Target, a DUF6221 family protein from Streptomyces: MDDLVQWLRAQLDEDERIAKAATPGPWRAHDTHLGQYGHAATVLSGEGNDTDLRAWLPSMSQEPWDEARNVWADAEHVAAHDPARVLREIDAKREIVEQHVPVGDGTVCLSYCHTRTPGEAQTWPCLTLRLLALPYADRPGYQDEWKPVKLYRAGTPGVIDYAEEAP

Starting design, a 79-residue minibinder: GTTTTIDSDDDSYEATMKQQLEDGSPVTAISRMDKDDGDITLDIFDAESGDLLPKDEISRDDIVRIAPAAMIVLFRARR

Predicted structure:
């Protein structure tokens, strides 16, 4: 249904609103030592004198990060998903959405992105659009019929195909 | 307001900040930033005795509140 694309665009618009309101990236993780009190994994923005703190993840232990819990990994994850990175991902997702358009009576996708046989038409909305929407499946307004259906390819262990709809 | 003193020598920036623990106890936080590698160290002193407070006499909540403030002061002092 064309409702999927309209709904997906609204999710991308919301993600963009959030990212644009935040302090611009890039961000970076930094190991901040607190003497006898331990250390913290911090997330910093800016450079030189404009450096500022985005997040603070304290550890009460002086153990090295390779033996610490996930505190450093959390800071690295946060820094790797800064607003500049998120905005680039949103732009790429929008470009993909614009390339997957309906043709004919609106039941066929122009792109062959998910067909296993060259030359076969793809149903609309296509698997690519359904996969782009899947990360937002927990948000209000997501329709369960949009979910791709996983198919196990017979005779080829570990290979999974997706169907456009459940049978 | 918080009283903050900034000092600089050949090797580091140093910030001295008056703070309170959650129970109201007055403390002095002294943070230093190394000018070469940017490493920060933090010491927290009982404001009345001047004694260094060991880590087992300061709660996690107090460290989490005090440490970021002391870091921000140092970053801002370089501007």
């Amino acid at each position: 249904m064309d409702d999927l694309v309209q709904w997906l665009r609204a999710q991308l618009d919301e993600d963009e609103r959030i990212a644009k309101a935040a302090t611009p990236g890039p961000w970076r993780a930094h190991d901040t030592h607190l003497g006898q009190y331990g250390h913290a994994a911090t997330v910093l923005s800016g450079e030189g004198n404009d450096t500022d703190l985005r997040a603070w993840l304290p550890s009460m232990s002086q153990e090295p990060w390779d033996e610490a819990r996930n505190v450093w990994a959390d800071a690295e994850h946060v820094a790797a998903h800064d607003p500049a990175r998120v905005l680039r991902e949103i732009d790429a997702k929008r470009e993909i959405v614009e390339q997957h358009v309906p043709v004919g009576d609106g039941t066929v996708c122009l792109s062959y992105c998910h067909t296993r046989t060259p030359g076969e038409a793809q149903t609309w909305p296509c698997l690519t659009l359904r996969l782009l929407a899947l990360p937002y499946a927990d948000r209000p307004g997501y329709q369960d019929e949009w979910k791709p259906v996983k198919l196990y390819r017979a005779g080829t262990p570990g290979v999974i195909d997706y169907a456009e709809e459940a049978p | 307001g918080t009283t903050t003193t900034i000092d600089s020598d050949d090797d580091s920036y140093e910030a001295t900040m008056k703070q309170q623990l959650e129970d109201g106890s007055p403390v002095t936080a002294i943070s230093r930033m190394d000018k070469d590698d940017g490493d920060i160290t933090l010491d927290i002193f009982d404001a009345e005795s001047g004694d260094l407070l060991p880590k087992d006499e300061i709660s996690r909540d107090d460290i989490v509140r005090i440490a970021p403030a002391a870091m921000i002061v140092l970053f801002r002092a370089r501007r």

The site lies along the target's strands and loops between R28 and Q62, a mix of aromatic, aliphatic and polar side chains. All structures and effects on binding described here come from prediction, not from experiment. Each variant is built on the baseline, the best design so far, and compared with it. Residues belong to the binder unless labelled as the target's.

Q: The starting design has no reliable pose on the target. What does D36→E, in a loop, do?

A: It is predicted to be neutral and is not kept. The longer acid finds no lasting partner on the target.

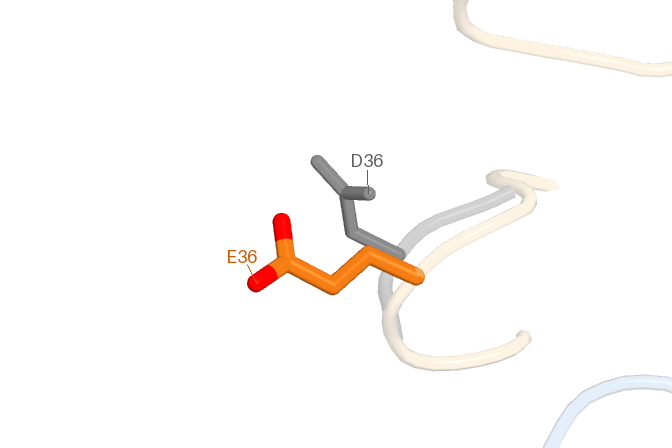
D36→E, with the old binder overlaid on the new pose and no target residue near enough to draw; close-ups show old side chains gray, new ones orange and target residues blue. Each close-up shows one of several predicted models, with close polar atoms joined by dashes; the text goes by what most predictions agree on, which may be fewer bonds.

Q: How does K55→N, in another loop, fare?

A: It scores level with the baseline, which stays. Trading a positive charge for a short amide leaves the pose unsettled.

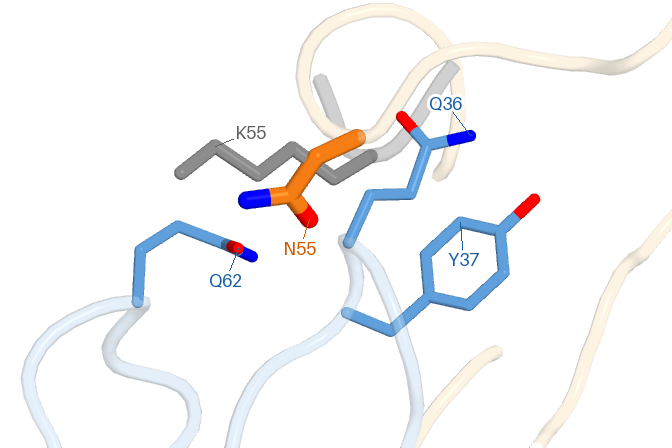
K55→N with target Q36, Y37 and Q62.

Q: What about the nearby loop substitution I58→L?

A: This too is predicted to be neutral and is set aside. The side chains differ only in branching, and neither gives a dependable pose.

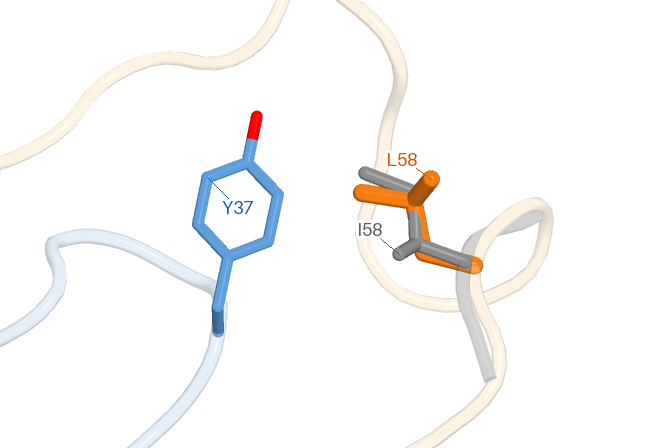
I58→L with target Y37, the old binder overlaid on the new pose.

Q: What follows from L42→R, in the fourth strand?

A: The calculation disfavors it. A long cation replaces a hydrophobic side chain, but with no trustworthy pose before or after, contacts cannot explain the loss.

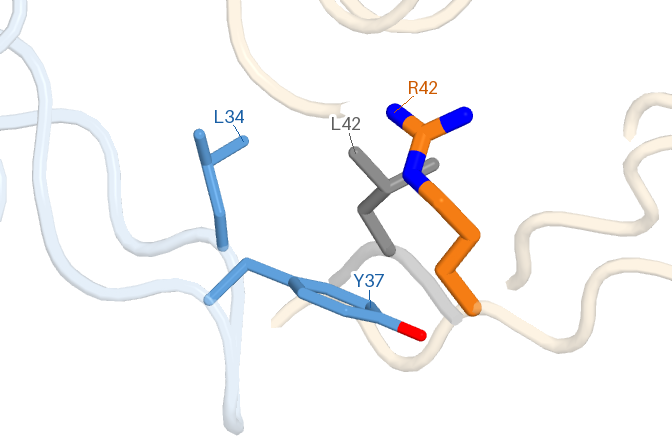
L42→R with target L34 and Y37.

Q: How does K55→I/V64→N, spanning a loop and the helix, compare?

A: The pair is predicted to be beneficial and becomes the baseline. A defined pose appears: I55 rests against target Y37 and Q62, its backbone hydrogen bonding to target Q36, while N64 lies against target P58. Isoleucine plausibly suits an aromatic neighbor better than lysine or asparagine does, but neither substitution is tested alone.

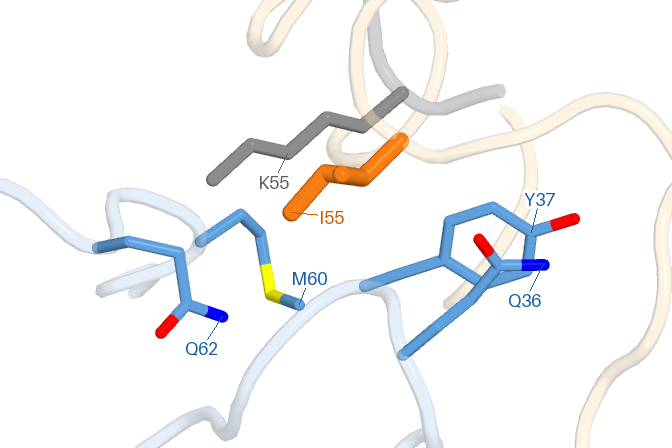
K55→I with target Q36, Y37, M60 and Q62.

Q: What is the effect of P54→M/P68→R?

A: It is predicted to be deleterious, and both prolines stay. Loop residue P54 only grazes target Q36 and Y37, whereas P68, in the helix, sits against target W56. After the change the pose is uncertain. Losing proline's nonpolar contact with the indole ring may be responsible, though the loop change could also contribute.

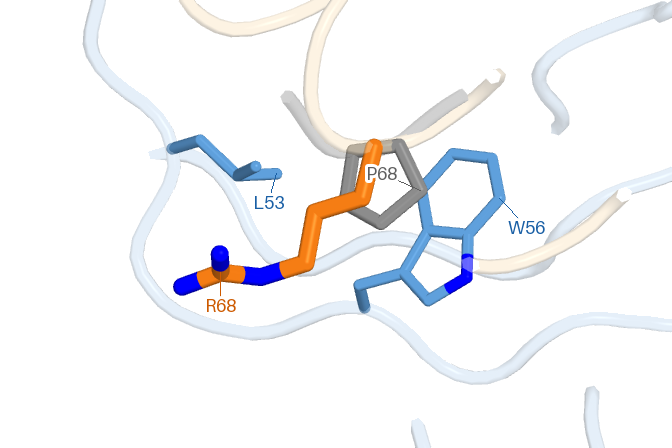
P68→R with target L53 and W56.

Q: Near the end of the helix, what does R76→I do?

A: The variant scores below the baseline. Neither side chain holds a steady target contact, so the effect seems indirect: R79 loses its salt bridge to target D52, although L52 gains contact with target Q36.

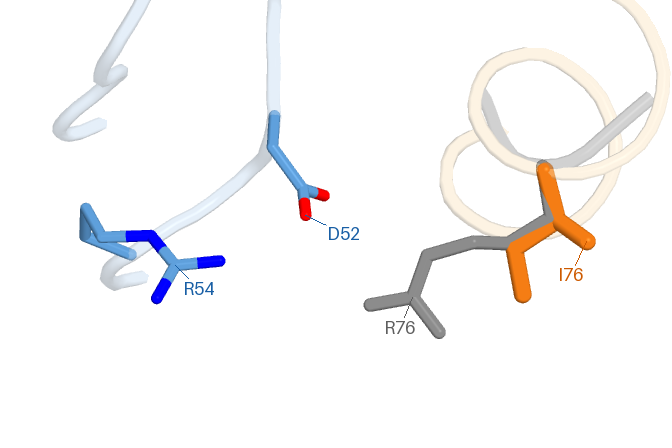
R76→I with target D52 and R54.

Q: What happens with the loop substitution L53→P?

A: It is favored by the calculation and carried forward. The L53 backbone hydrogen bonds to target Y37, while P53 has no stable target contact. Instead, the I55 backbone takes up a bond to that tyrosine, and R60 bonds to the tyrosine's backbone and lies against target S61. This comes at the cost of I55 packing on target Y37 and I63 on target M60. Proline may help by restricting the loop to a shape that positions other residues well.

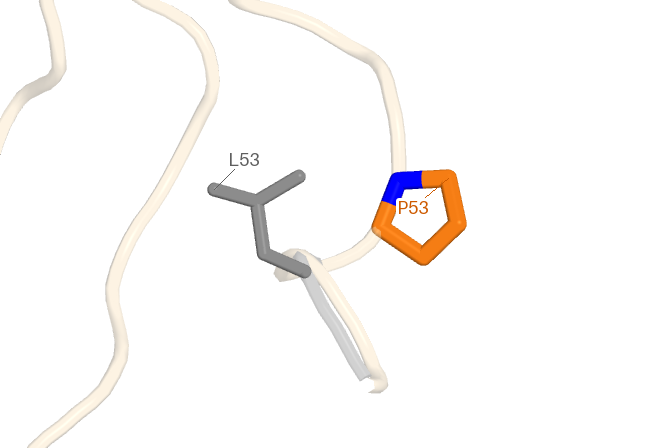
L53→P, with the old binder overlaid on the new pose and no target residue near enough to draw.

Q: How does the charge reversal R78→E, in the helix, fare?

A: It is predicted to be tolerated, without displacing the baseline. R78 hydrogen bonds to the backbone of target G48, N49 and T51, and glutamate retains no steady contact. Neighboring R79 picks up a bond to the target N49 backbone, which may compensate.

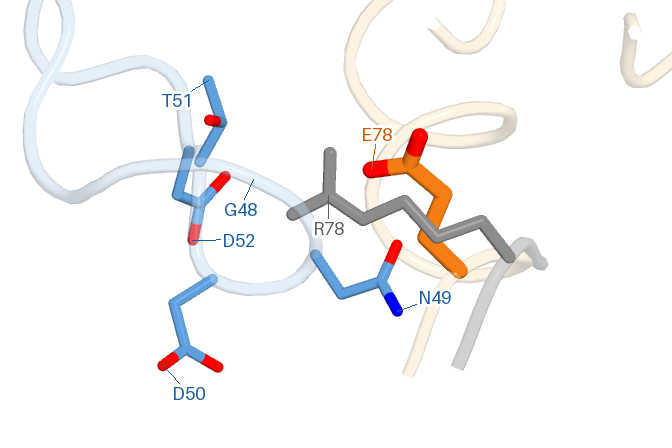
R78→E with target G48, N49, D50, T51 and D52.

Q: With a pose established, what does L42→A do?

A: It is predicted to be damaging. Leucine packs against target Y37, while alanine makes only a backbone-to-backbone bond with target H33. I44 also loses its packing on target Y37, and R60 its bond to that residue's backbone. New contacts form with target H30, N49 and T51, but apparently cannot replace the hold on the tyrosine.

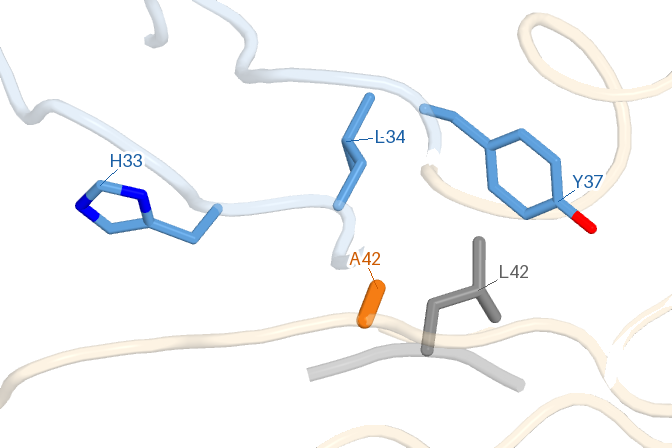
L42→A with target H33, L34 and Y37.

Q: What is the result of F75→K, in the helix?

A: It scores far below the baseline. The phenyl ring lies across target L44, T51, D52 and L53; lysine reaches only target D52, forming a salt bridge. M71 also loses target T42, and R78 loses target G48 and N49. An ion pair seems a poor exchange for covering this partly hydrophobic patch.

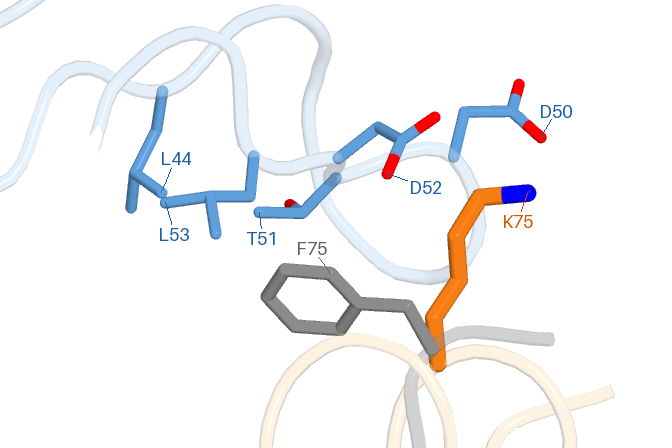
F75→K with target L44, D50, T51, D52 and L53.

Q: What comes of L42→F/A67→V, which enlarges a strand residue and a helix residue?

A: The pair is disfavored by the calculation. Residue 42 shifts from target Y37 to target L34, while V67 touches target L34 and W56 just as alanine does. M71 loses target T32, and F75 loses target L44. Extra bulk may nudge the helix out of place, though either substitution could be the cause.

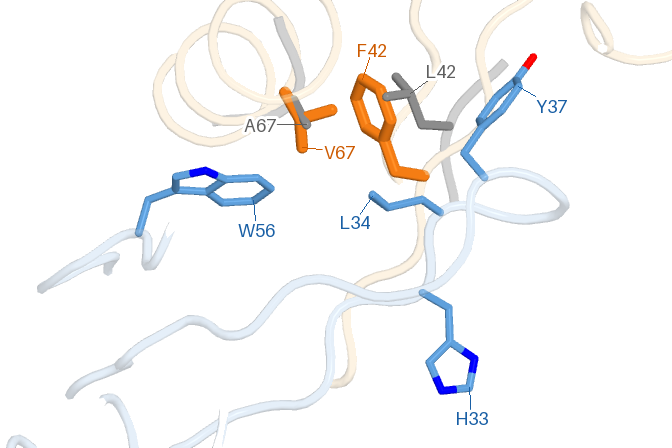
L42→F/A67→V with target H33, L34, Y37 and W56.

Q: How does I44→W, in the fourth strand, compare?

A: It is predicted to be strongly deleterious. Isoleucine packs against target Y37 and bonds to it through the backbone. Tryptophan still packs and hydrogen bonds there, but I55 and R60 lose their bonds to that residue, despite a new backbone pairing between I40 and target H33. The large ring probably disturbs the arrangement around the tyrosine.

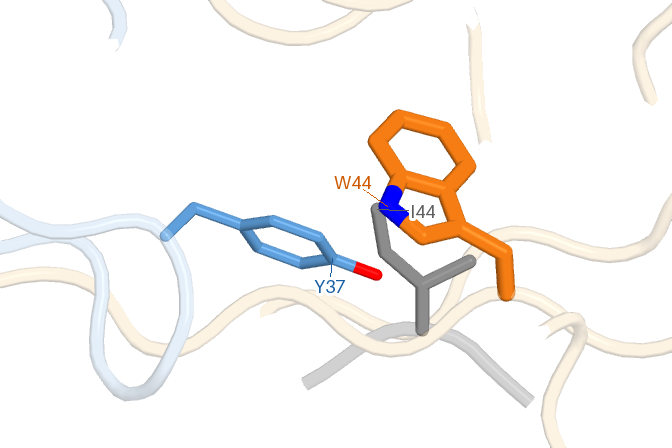
I44→W with target Y37.

Q: What does I44→M/R60→L do?

A: The calculation strongly disfavors it. M44 keeps the backbone bond to target Y37 but not the packing. R60, in the helix, hydrogen bonds to the backbone of target Y37, H39, S59 and S61, whereas leucine merely brushes target S59 and M60. Both losses may matter, and their shares cannot be separated.

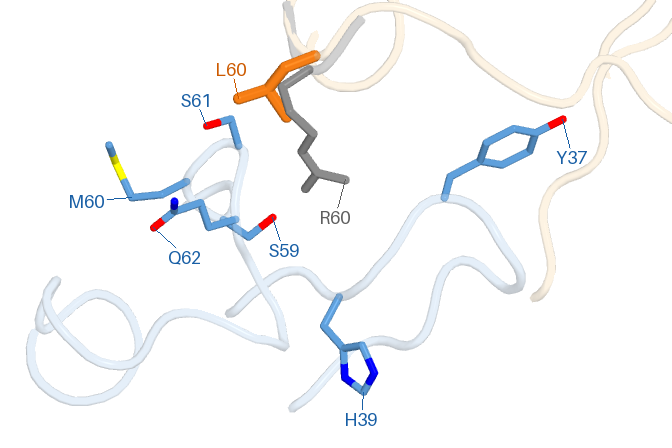
R60→L with target Y37, H39, S59, M60, S61 and Q62.

Q: And R60→F on its own?

A: This variant scores below the baseline. Phenylalanine settles against target P58, S59 and M60, but arginine's hydrogen bonds are gone. Together with the leucine variant, this suggests that the target's exposed backbone carbonyls need a donor, which a hydrophobic side chain cannot supply.

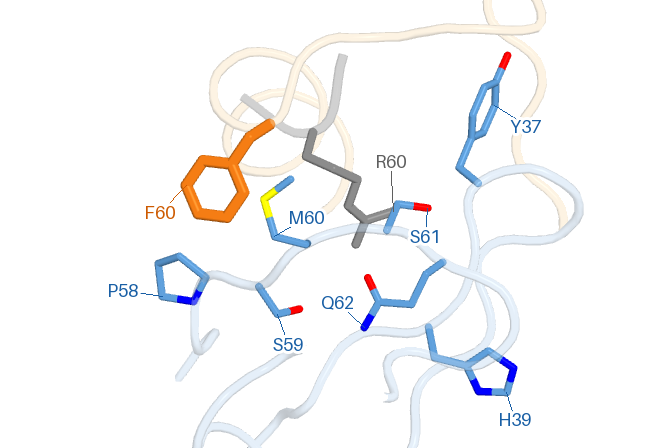
R60→F with target Y37, H39, P58, S59, M60, S61 and Q62.

Q: What is the effect of G38→E, in a loop?

A: It is predicted to be advantageous and becomes the baseline. Glycine hardly reaches target H30, while glutamate forms a salt bridge with target R28 and packs against target H30, L44 and T51. Adjacent D39 gains contacts with target T32 and H33, although R78 loses its bond to the target T51 backbone. The gain probably reflects a complementary charge placed where there was no side chain.

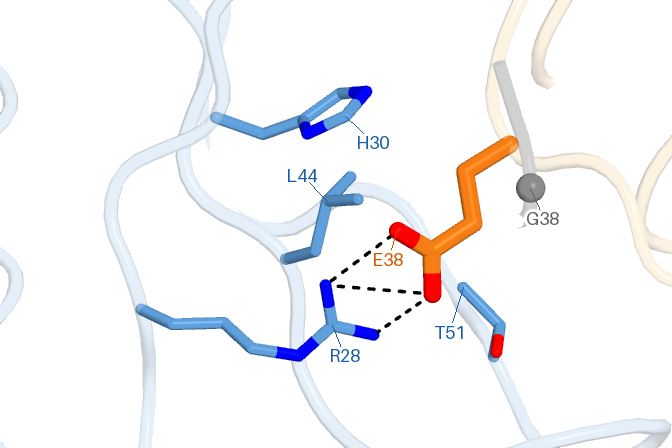
G38→E with target R28, H30, L44 and T51.

The best design overall carries G38→E/L53→P/K55→I/V64→N, scores far above the start and has a confidently predicted interface: GTTTTIDSDDDSYEATMKQQLEDGSPVTAISRMDKDDEDITLDIFDAESGDLPPIDEISRDDINRIAPAAMIVLFRARR

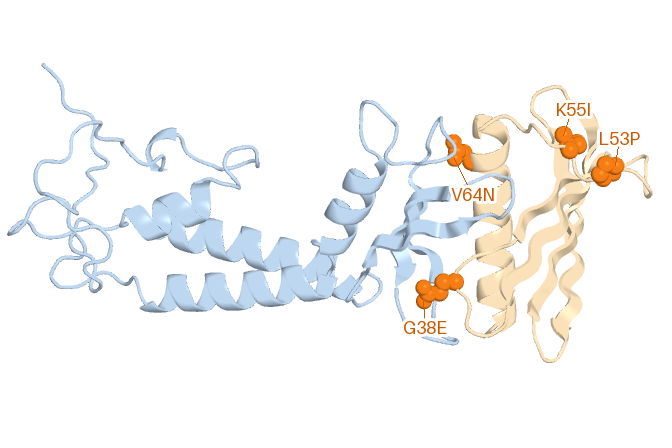
The final complex, with the target pale blue, the binder pale orange and side chains that differ from the start as orange spheres.

The predictions favor a binder that surrounds target Y37 with medium-sized aliphatic side chains, here L42, I44, I58 and I63, supported by backbone hydrogen bonds from I44 and I55. They favor proline at 53 in the nearby loop and arginine at 60 to bond with the target's backbone. An acid at 38 complements target R28, while I40 and L42 pair their backbones with target H33 and L34.

Along the helix, the favored design sets A67, P68 and M71 against target W56, with N64 hydrogen bonding to it, and lays the F75 ring over target L44 and L53. R79 pairs with target D52, while the arginine at 78 appears replaceable.

The calculations argue against shrinking or charging 42, tryptophan at 44, hydrophobic residues at 60, lysine at 75 and isoleucine at 76. They also disfavor enlarging 42 and 67 together, or replacing both prolines at 54 and 68. A new salt bridge or hydrogen bond is not expected to help when it costs the surrounding contacts.